# Nanobody variants against a Bacillota glutaredoxin family protein

The target is a glutaredoxin family protein from Bacillota.

Target sequence: MVQLKKVVVYSADYCGFCTKTKEWLTKQKVPFTVLDVTKPEIQDEFIKYNVQGIPLTLITDEKTGQTEQVIGYNLEKLAAALF

Starting nanobody (VHH): EVQLVESGGGLVQPGGSLRLSCAASGFTFSSYTMGWFRQAPGQEREFVALISPDGGITDYSDSARGRFTISRDNAKNTVYLQMNSLKPEDTGVYFCAAAREGIFPSPYGGGYWGQGTQVTVSS

The two are predicted to dock like this:
């Protein structure tokens, strides 16, 4: 699949909502990169978004450079941002 | 004003049981994910258990799975943690946490947190 959007998911292995988000993206055949918030260098990045928690999905339109944030397990917002 | 108030902590012998409660106010409880975290002295807060707004999704750390049960009563704005087969390693301050639906509360991000209740497992 050729993807015009870059997808990054801030996640932790113990996070069930993170697992569900990643499973849905896989089922939709959307490639994504996982950033593990338990690693110190990722924590420093994640804190800057000032969100309530994980998962945090960043979807960047590579054509325009514009990034949308989907906070939490929210399939409606994920689908709207991707499709 | 958002408040999360934990209770039910105490001193218990290994193998014992405790039931923690967290009374919530200041937000629409039935729309929030609730969770329990714990912290031993000198350590970071670690995840224990999480429950979705309607109670349909629960999740547990490996150390809690099979021994602890999270539940909620949306009519009473209260989340519970039933802790069985307690071990000295379970000793710590237990915090109630809240975040909007679909969000796993993170000690590295925002969210609502209680003051904690002390659980001590010792002979």
């Amino acid at each position: 699949m050729v993807q015009l959007k870059k997808v990054v998911v801030y996640s932790a292995d113990y996070c069930g909502f993170c697992t569900k988000t990643k499973e849905w993206l896989t089922k939709q055949k959307v490639p994504f990169t996982v950033l593990d918030v338990t690693k110190p260098e990722i924590q420093d990045e994640f804190i800057k978004y000032n969100v309530q928690g994980i998962p945090l999905t960043l979807i960047t339109d590579e054509k325009t450079g514009q990034t949308e944030q989907v906070i939490g397990y929210n399939l409606e917002k994920l689908a709207a941002a991707l499709f | 004003e958002v408040q999360l108030v934990e209770s039910g902590g105490g001193l218990v012998q290994p193998g014992g049981s405790l039931r923690l409660s967290c009374a919530a106010s200041g937000f629409t409880f039935s729309s929030y994910t609730m969770g329990w975290f714990r912290q031993a002295p000198g350590q970071e807060r670690e995840f224990v258990a999480l429950i979705s707004p309607d109670g349909g999704i629960t999740d547990y750390s490996d150390s809690a799975r099979g021994r602890f049960t999270i539940s909620r009563d949306n009519a009473k704005n209260t989340v519970y943690l039933q802790m069985n087969s307690l071990k000295p390693e379970d000793t710590g301050v237990y915090f109630c946490a809240a975040a909007r639906e679909g969000i796993f509360p993170s000690p590295y991000g925002g969210g609502y947190w209680g003051q904690g209740t002390q659980v001590t497992v010792s002979s």

The site centres on the target loop from N50 to P55. Around it lie target residues Y14 to F17 and K20, a helix bearing Q43, F46 and I47, and the stretch from I71 to Y73. The binder reaches it mainly through CDR3.

Numbering is sequential along each chain, not by an antibody scheme. All structures are computed, and outcomes come from comparing predicted interfaces, not from measurement. Each variant is compared with the parent, the best design so far.

## L50V

Binder L50, in CDR2, has no consistent contact with the target. Effect on affinity, L50V: none expected. Valine makes no stable contact either, so shortening the side chain probably costs little. The parent keeps leucine.

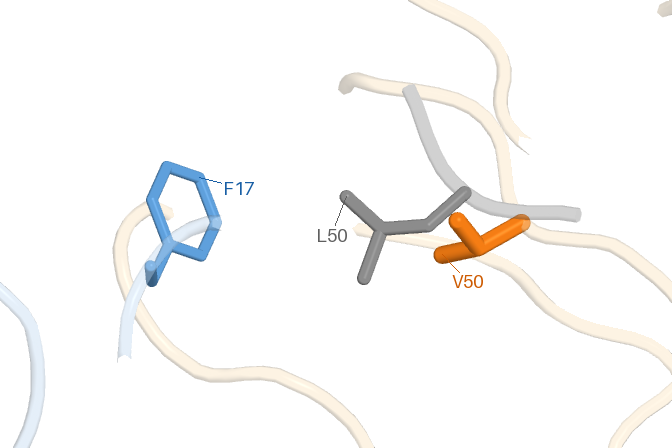
L50V near target F17, with the old side chain gray, the new one orange and the target blue. In every panel, a dashed line is a polar contact in that particular model; the text follows the consensus of the predictions, so the two can differ.

## T33F and A99L

Binder T33 in CDR1 grazes target F17, and A99 in CDR3 grazes target Q52. With T33F and A99L in place, the binder is predicted to bind worse. The variant cannot be placed reliably on the target. Both mutations add bulk, and either could crowd the interface, so neither is kept.

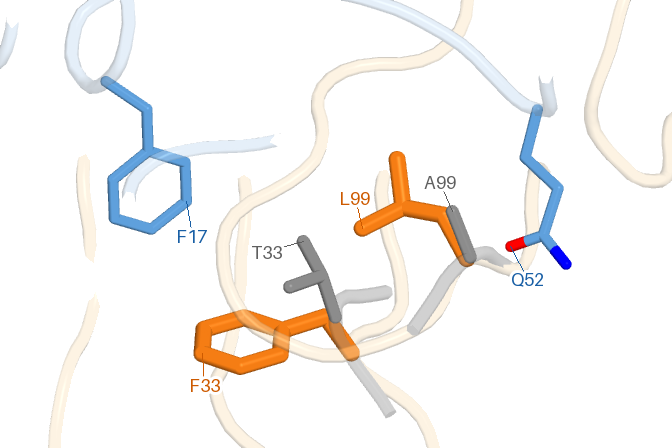
T33F and A99L with target F17 and Q52.

## A99L

Here A99L is made alone, at the binder alanine that brushes target Q52. The predicted outcome for engagement of the target is a loss, and the binding geometry is uncertain. Leucine is thus harmful without T33F, perhaps because the base of CDR3 has little spare room. Alanine stays.

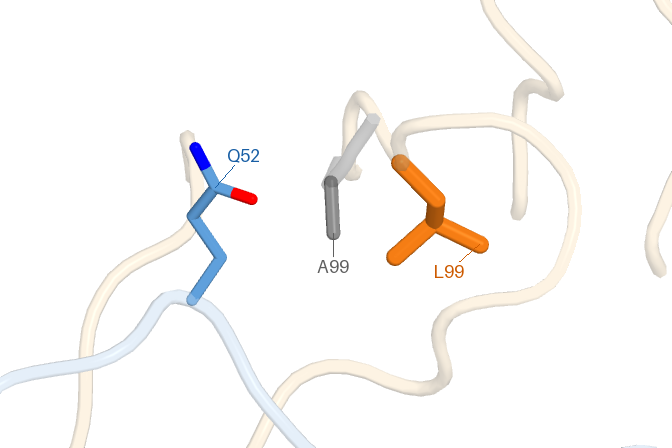
A99L beside target Q52.

## D59N and F104Y

Binder D59 in CDR2 lightly contacts target Y14 and G16. F104 in CDR3 rests against target Y14, C15 and I54, and shares a backbone hydrogen bond with I54. Predicted effect on affinity, D59N with F104Y: detrimental.

No dependable arrangement emerges, and the pair is dropped. Tyrosine may push a hydroxyl into a snug, largely nonpolar spot, but the lost charge at 59 could also matter.

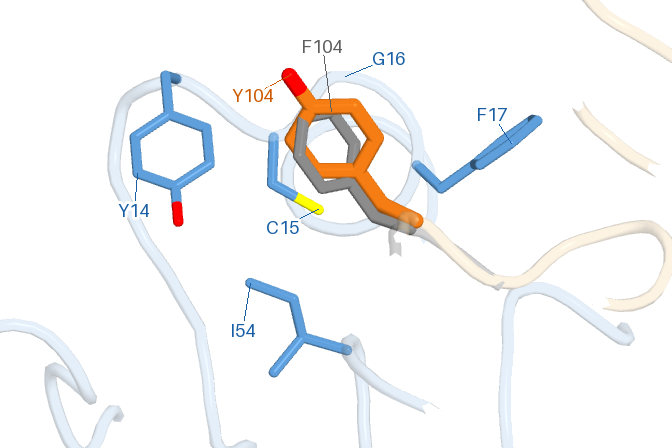
F104Y among target Y14, C15, F17 and I54.

## G102D and Y108G

In the binder's CDR3, G102 forms a backbone hydrogen bond with target Y73, and Y108 leans on target Q43. With G102D and Y108G in place, the binder is expected to bind worse. Its placement is uncertain. A new charge beside a backbone pairing and the removal of an aromatic ring are both possible causes. The parent stands.

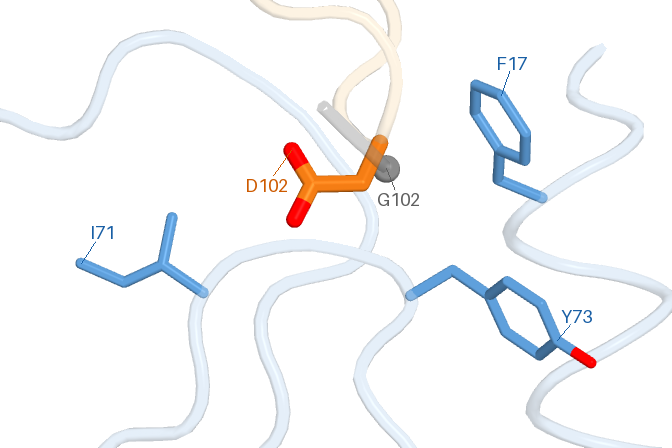
G102D with target F17, I71 and Y73.

## R100E

Binder R100 in CDR3 hydrogen-bonds through its backbone to target Q52, and R100E reverses its charge. The predicted outcome for engagement of the target is an improvement. Glutamate retains the bond and also settles against Q52. Since glutamine is neutral, the gain may reflect a closer fit, though longer-range electrostatics could contribute. This variant becomes the parent.

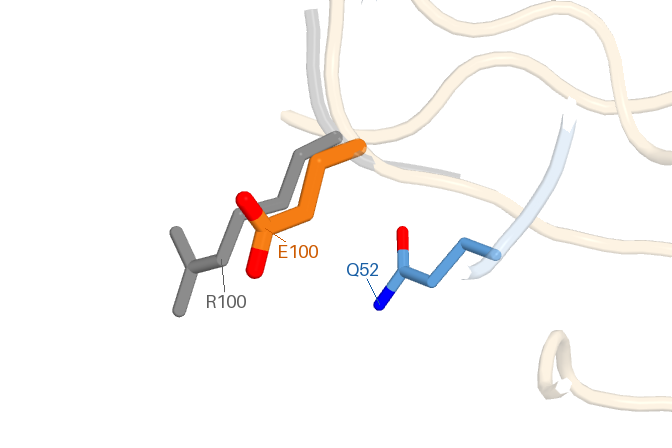
R100E beside target Q52.

## Y112H

Binder Y112, at the end of CDR3, only skims target Q52. Effect on affinity, Y112H: none expected. Histidine makes the same glancing contact, suggesting that either ring serves at this peripheral position. The parent keeps tyrosine.

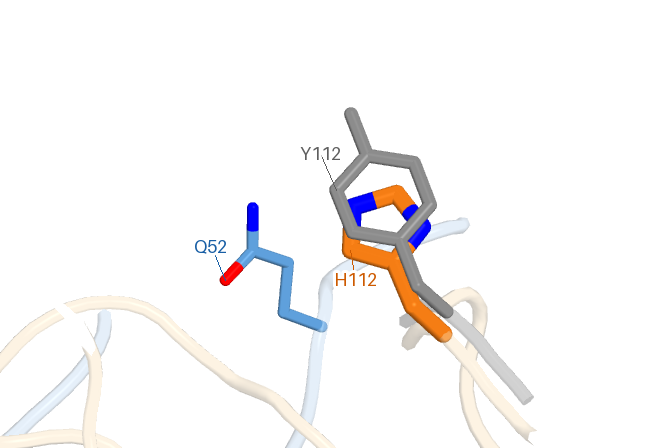
Y112H beside target Q52.

## Y108K and G111D

In this parent, binder Y108 hydrogen-bonds to target Q43 and lies against Q43 and F46. G111, also in CDR3, just reaches target Q52. With Y108K and G111D in place, the binder is predicted to bind far worse.

The complex cannot be modelled with confidence. Lysine may replace the ring poorly against F46, and aspartate may restrict a backbone that needs glycine's freedom. Neither is carried forward.

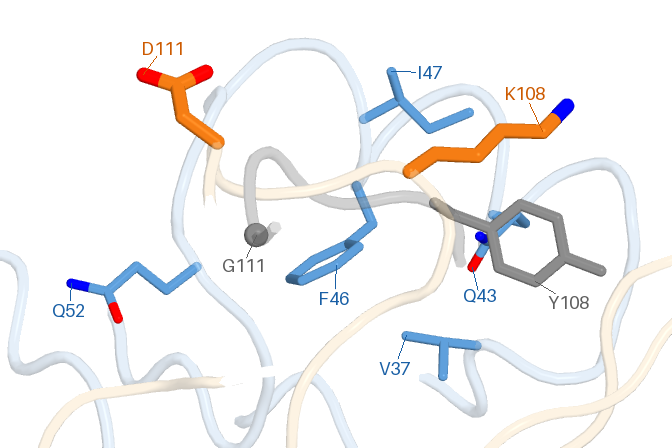
Y108K and G111D with target Q43, F46, I47 and Q52.

## I57L

Binder I57 in CDR2 has marginal contact with target K20. The predicted outcome of I57L for engagement of the target is no change. Leucine meets K20 just as lightly, so moving the branch point of this hydrophobic side chain seems unimportant. Isoleucine stays.

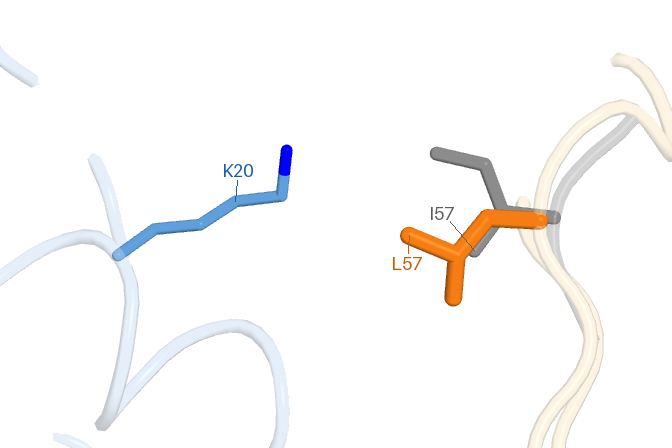
I57L beside target K20.

## Y32H and I103Y

Binder Y32 in CDR1 brushes target Q52, while I103 in CDR3 nestles against target Q52, G53 and I71. Predicted effect on affinity, Y32H with I103Y: strongly detrimental.

The variant has no reliable binding mode and is dropped. Position 103 is the likelier cause, since a long aromatic side chain may not fit where isoleucine does, but the two mutations are not separated.

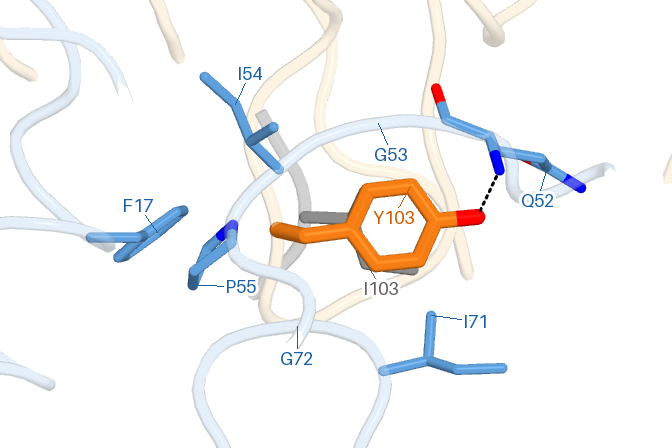
I103Y among target Q52, G53, I54 and I71.

## P105E

Binder P105 in CDR3 makes only slight contact with target Q52 and G53. With P105E in place, the binder is expected to bind far worse. No trustworthy geometry results, and proline's sparse contacts do not explain so large a loss. Its rigid ring may hold the loop in shape for neighbouring F104. Proline stays.

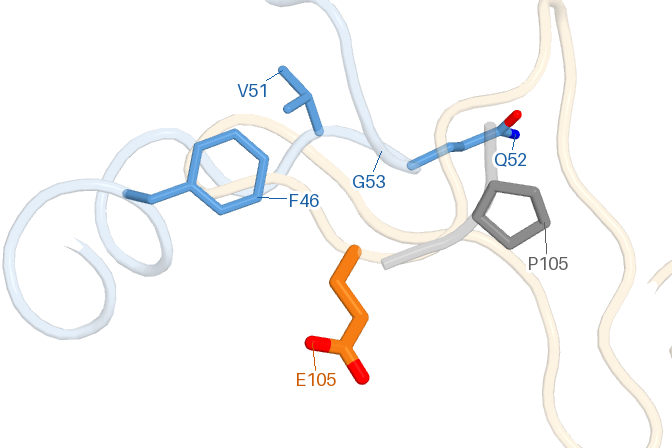
P105E laid onto the parent's pose, with target F46, V51, Q52 and G53.

## Y108G

Y108G alone removes the binder side chain that hydrogen-bonds to target Q43 and rests on Q43 and F46. The predicted outcome for engagement of the target is a loss.

Glycine merely grazes target I47. Binder S106 gains contact with target I54 and binder G111 gains a backbone bond with target Q52, while binder A99 loses its packing there. These adjustments apparently fail to make up for the ring, and the parent is unchanged.

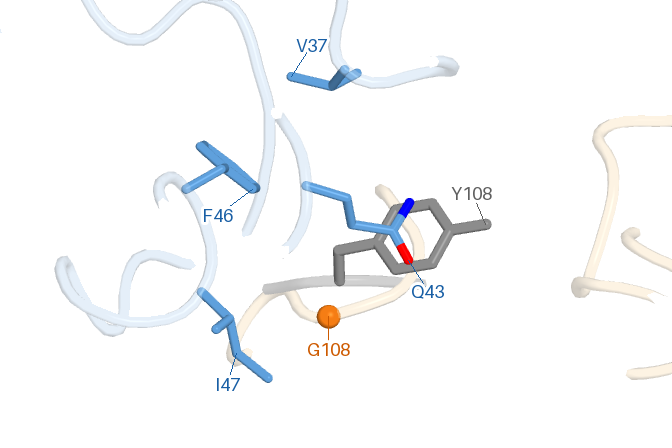
Y108G with target V37, Q43, F46 and I47.

## G102L and I103D

Binder G102 pairs with the backbone of target Y73, and I103 sits against target Q52, G53 and I71. Predicted effect on affinity, G102L with I103D: strongly detrimental.

The binder's position becomes uncertain, and the pair is dropped. Burying aspartate beside I71 would strip water from a charge with no obvious partner, which could explain the loss, although this variant does not isolate it.

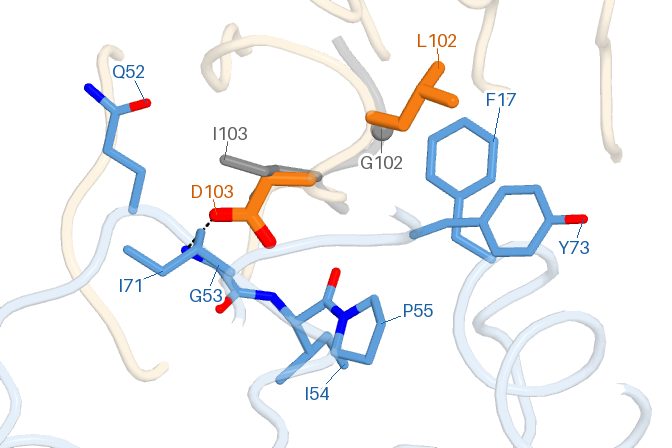
G102L and I103D with target F17, Q52, G53, I71 and Y73.

## S106V and G110S

Both CDR3 residues make backbone-to-backbone hydrogen bonds, binder S106 with target Q52 and binder G110 with target V51. With S106V and G110S in place, the binder is predicted to bind far better.

Valine trades the Q52 bond for packing against target F46 and I54. Serine keeps the V51 pairing, contacts target N50 and hydrogen-bonds through its side chain to the backbone of N50, V51 and Q52. Binder Y108 also gains contact with target V37 and a bond to its backbone.

The likely logic is that valine covers a hydrophobic patch while a small hydroxyl satisfies exposed backbone groups, though their separate shares are unknown. This variant becomes the parent.

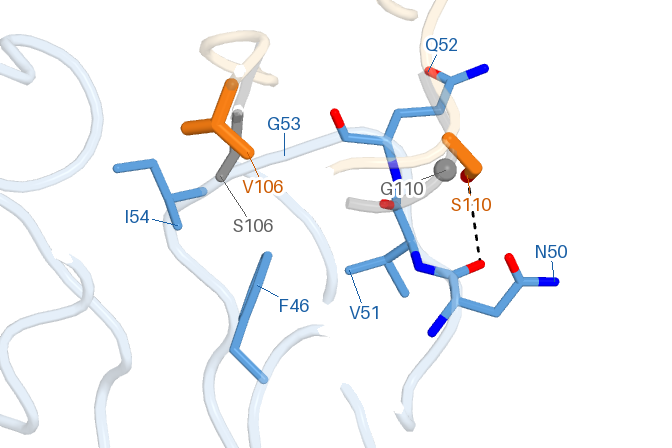
S106V and G110S with target F46, N50, V51, Q52 and I54.

## P53S and Y108G

Binder P53 in CDR2 has no persistent target contact. Y108 now touches target V37, Q43, F46 and I47, and hydrogen-bonds to the V37 backbone. The predicted outcome of P53S with Y108G for engagement of the target is an improvement.

Serine likewise makes no lasting contact, and glycine only skims I47. Elsewhere, binder I57 settles against target F17 and K20, binder L50 leaves F17, and binder V106 gains a backbone bond with target Q52.

Contacts at the mutated positions do not explain the gain. Y108G alone is harmful in the earlier parent, so P53S may let CDR2 reseat, or V106 and S110 may make the ring dispensable. Both mutations are carried forward.

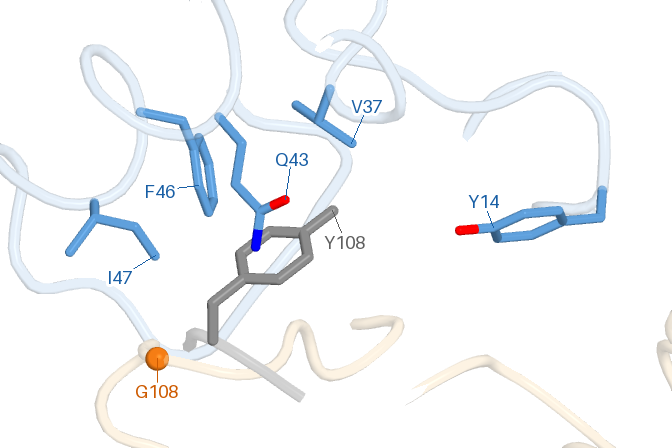
Y108G with target Y14, V37, Q43, F46 and I47.

## G102W and I103F

Binder G102 still bonds to the backbone of target Y73, and I103 still fits against target Q52, G53 and I71. Predicted effect on affinity, G102W with I103F: strongly detrimental. No convincing complex is obtained. Adjacent large rings may keep CDR3 from lying close enough to pair with the target backbone. Neither is kept.

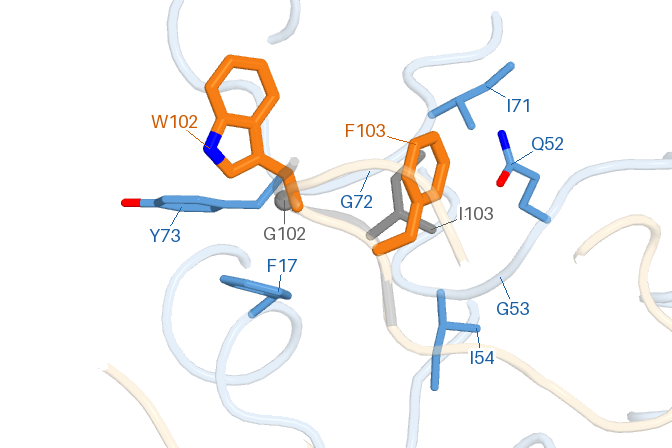
G102W and I103F with target F17, Q52, G53, I71 and Y73.

## V106L and G108M

Binder V106 contacts target F46, G53 and I54 and pairs with the Q52 backbone, while G108 brushes target I47. With V106L and G108M in place, the binder is expected to bind about the same.

Leucine keeps valine's contacts and adds target V37, and methionine lies along target Q43, F46 and I47. Binder S52 also meets target F17. However, binder E100 and S110 lose packing against target Q52 and N50 respectively, and binder P107 loses its hydrogen bond to target Q43. Gains and losses appear to cancel, and the parent stands.

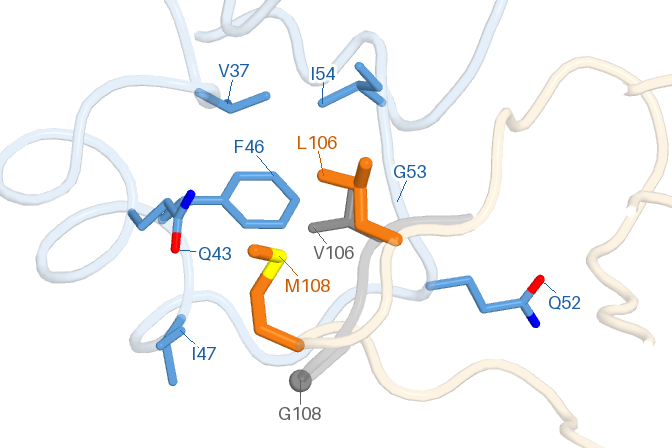
V106L and G108M with target V37, Q43, F46, I47 and I54.

## G102L

G102L alone adds a side chain where the binder's backbone pairs with target Y73. The predicted outcome for engagement of the target is no change.

Leucine preserves the bond and contacts target F17 and Y73. Binder F104 gains target F17, and binder V106 gains target Y14. In exchange, V106 loses its Q52 bond and G53 contact, and binder I57 leaves target K20. Glycine stays, but the tolerance of leucine points to I103D as the problem in the earlier pair, albeit in a different parent.

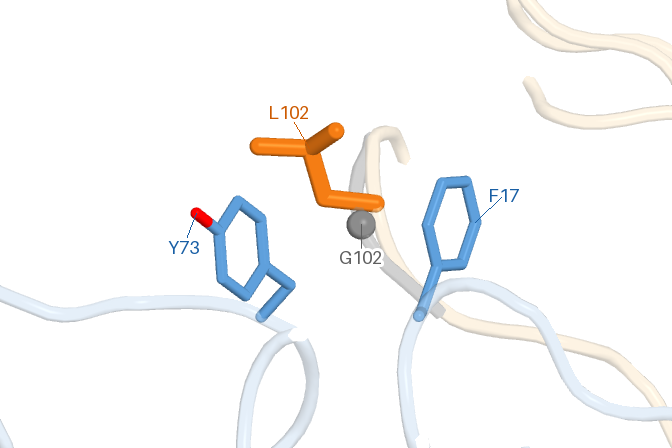
G102L beside target F17 and Y73.

## The final design

The best design carries P53S, R100E, S106V, Y108G and G110S. Its interface is confidently modelled, and it is predicted to bind far better than the start.

Final sequence: EVQLVESGGGLVQPGGSLRLSCAASGFTFSSYTMGWFRQAPGQEREFVALISSDGGITDYSDSARGRFTISRDNAKNTVYLQMNSLKPEDTGVYFCAAAEEGIFPVPGGSGYWGQGTQVTVSS

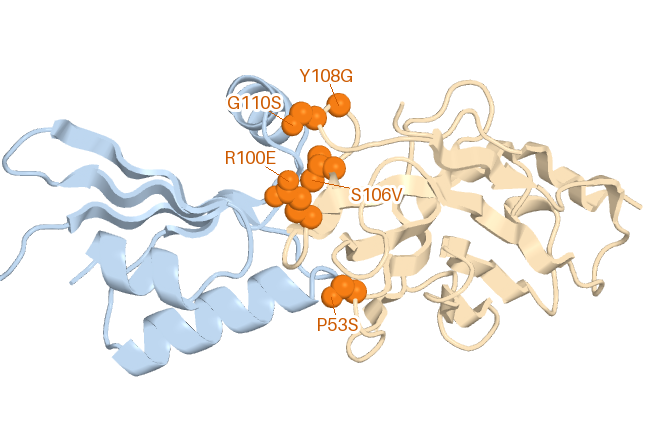
The final complex, with the target pale blue, the binder pale orange and side chains that differ from the start as orange spheres.

## What this target wants from a binder

The predictions favor a CDR3 that pairs backbone to backbone with the target: binder 102 with Y73, 104 with I54, 106 with Q52 and 110 with V51. Well-fitted hydrophobic side chains accompany these bonds, with isoleucine at 103 against target I71, phenylalanine at 104 against Y14, C15 and I54, and valine or possibly leucine at 106 against F46 and I54.

They also favor glutamate at 100 beside target Q52, serine at 110 to bond with the target loop's backbone, alanine at 99 and proline at 105. Outside CDR3, binder F47, I57 and D59 support the interface at target Y14, F17 and K20, and G16 respectively. The value of tyrosine at 108 depends on the rest of the design, and the conservative swaps at 50, 57 and 112 make little difference.

The predictions disfavor leucine at 99 and glutamate at 105. Aromatic or acidic residues at 103 and tyrosine at 104 also look best avoided, although that evidence comes only from paired mutations.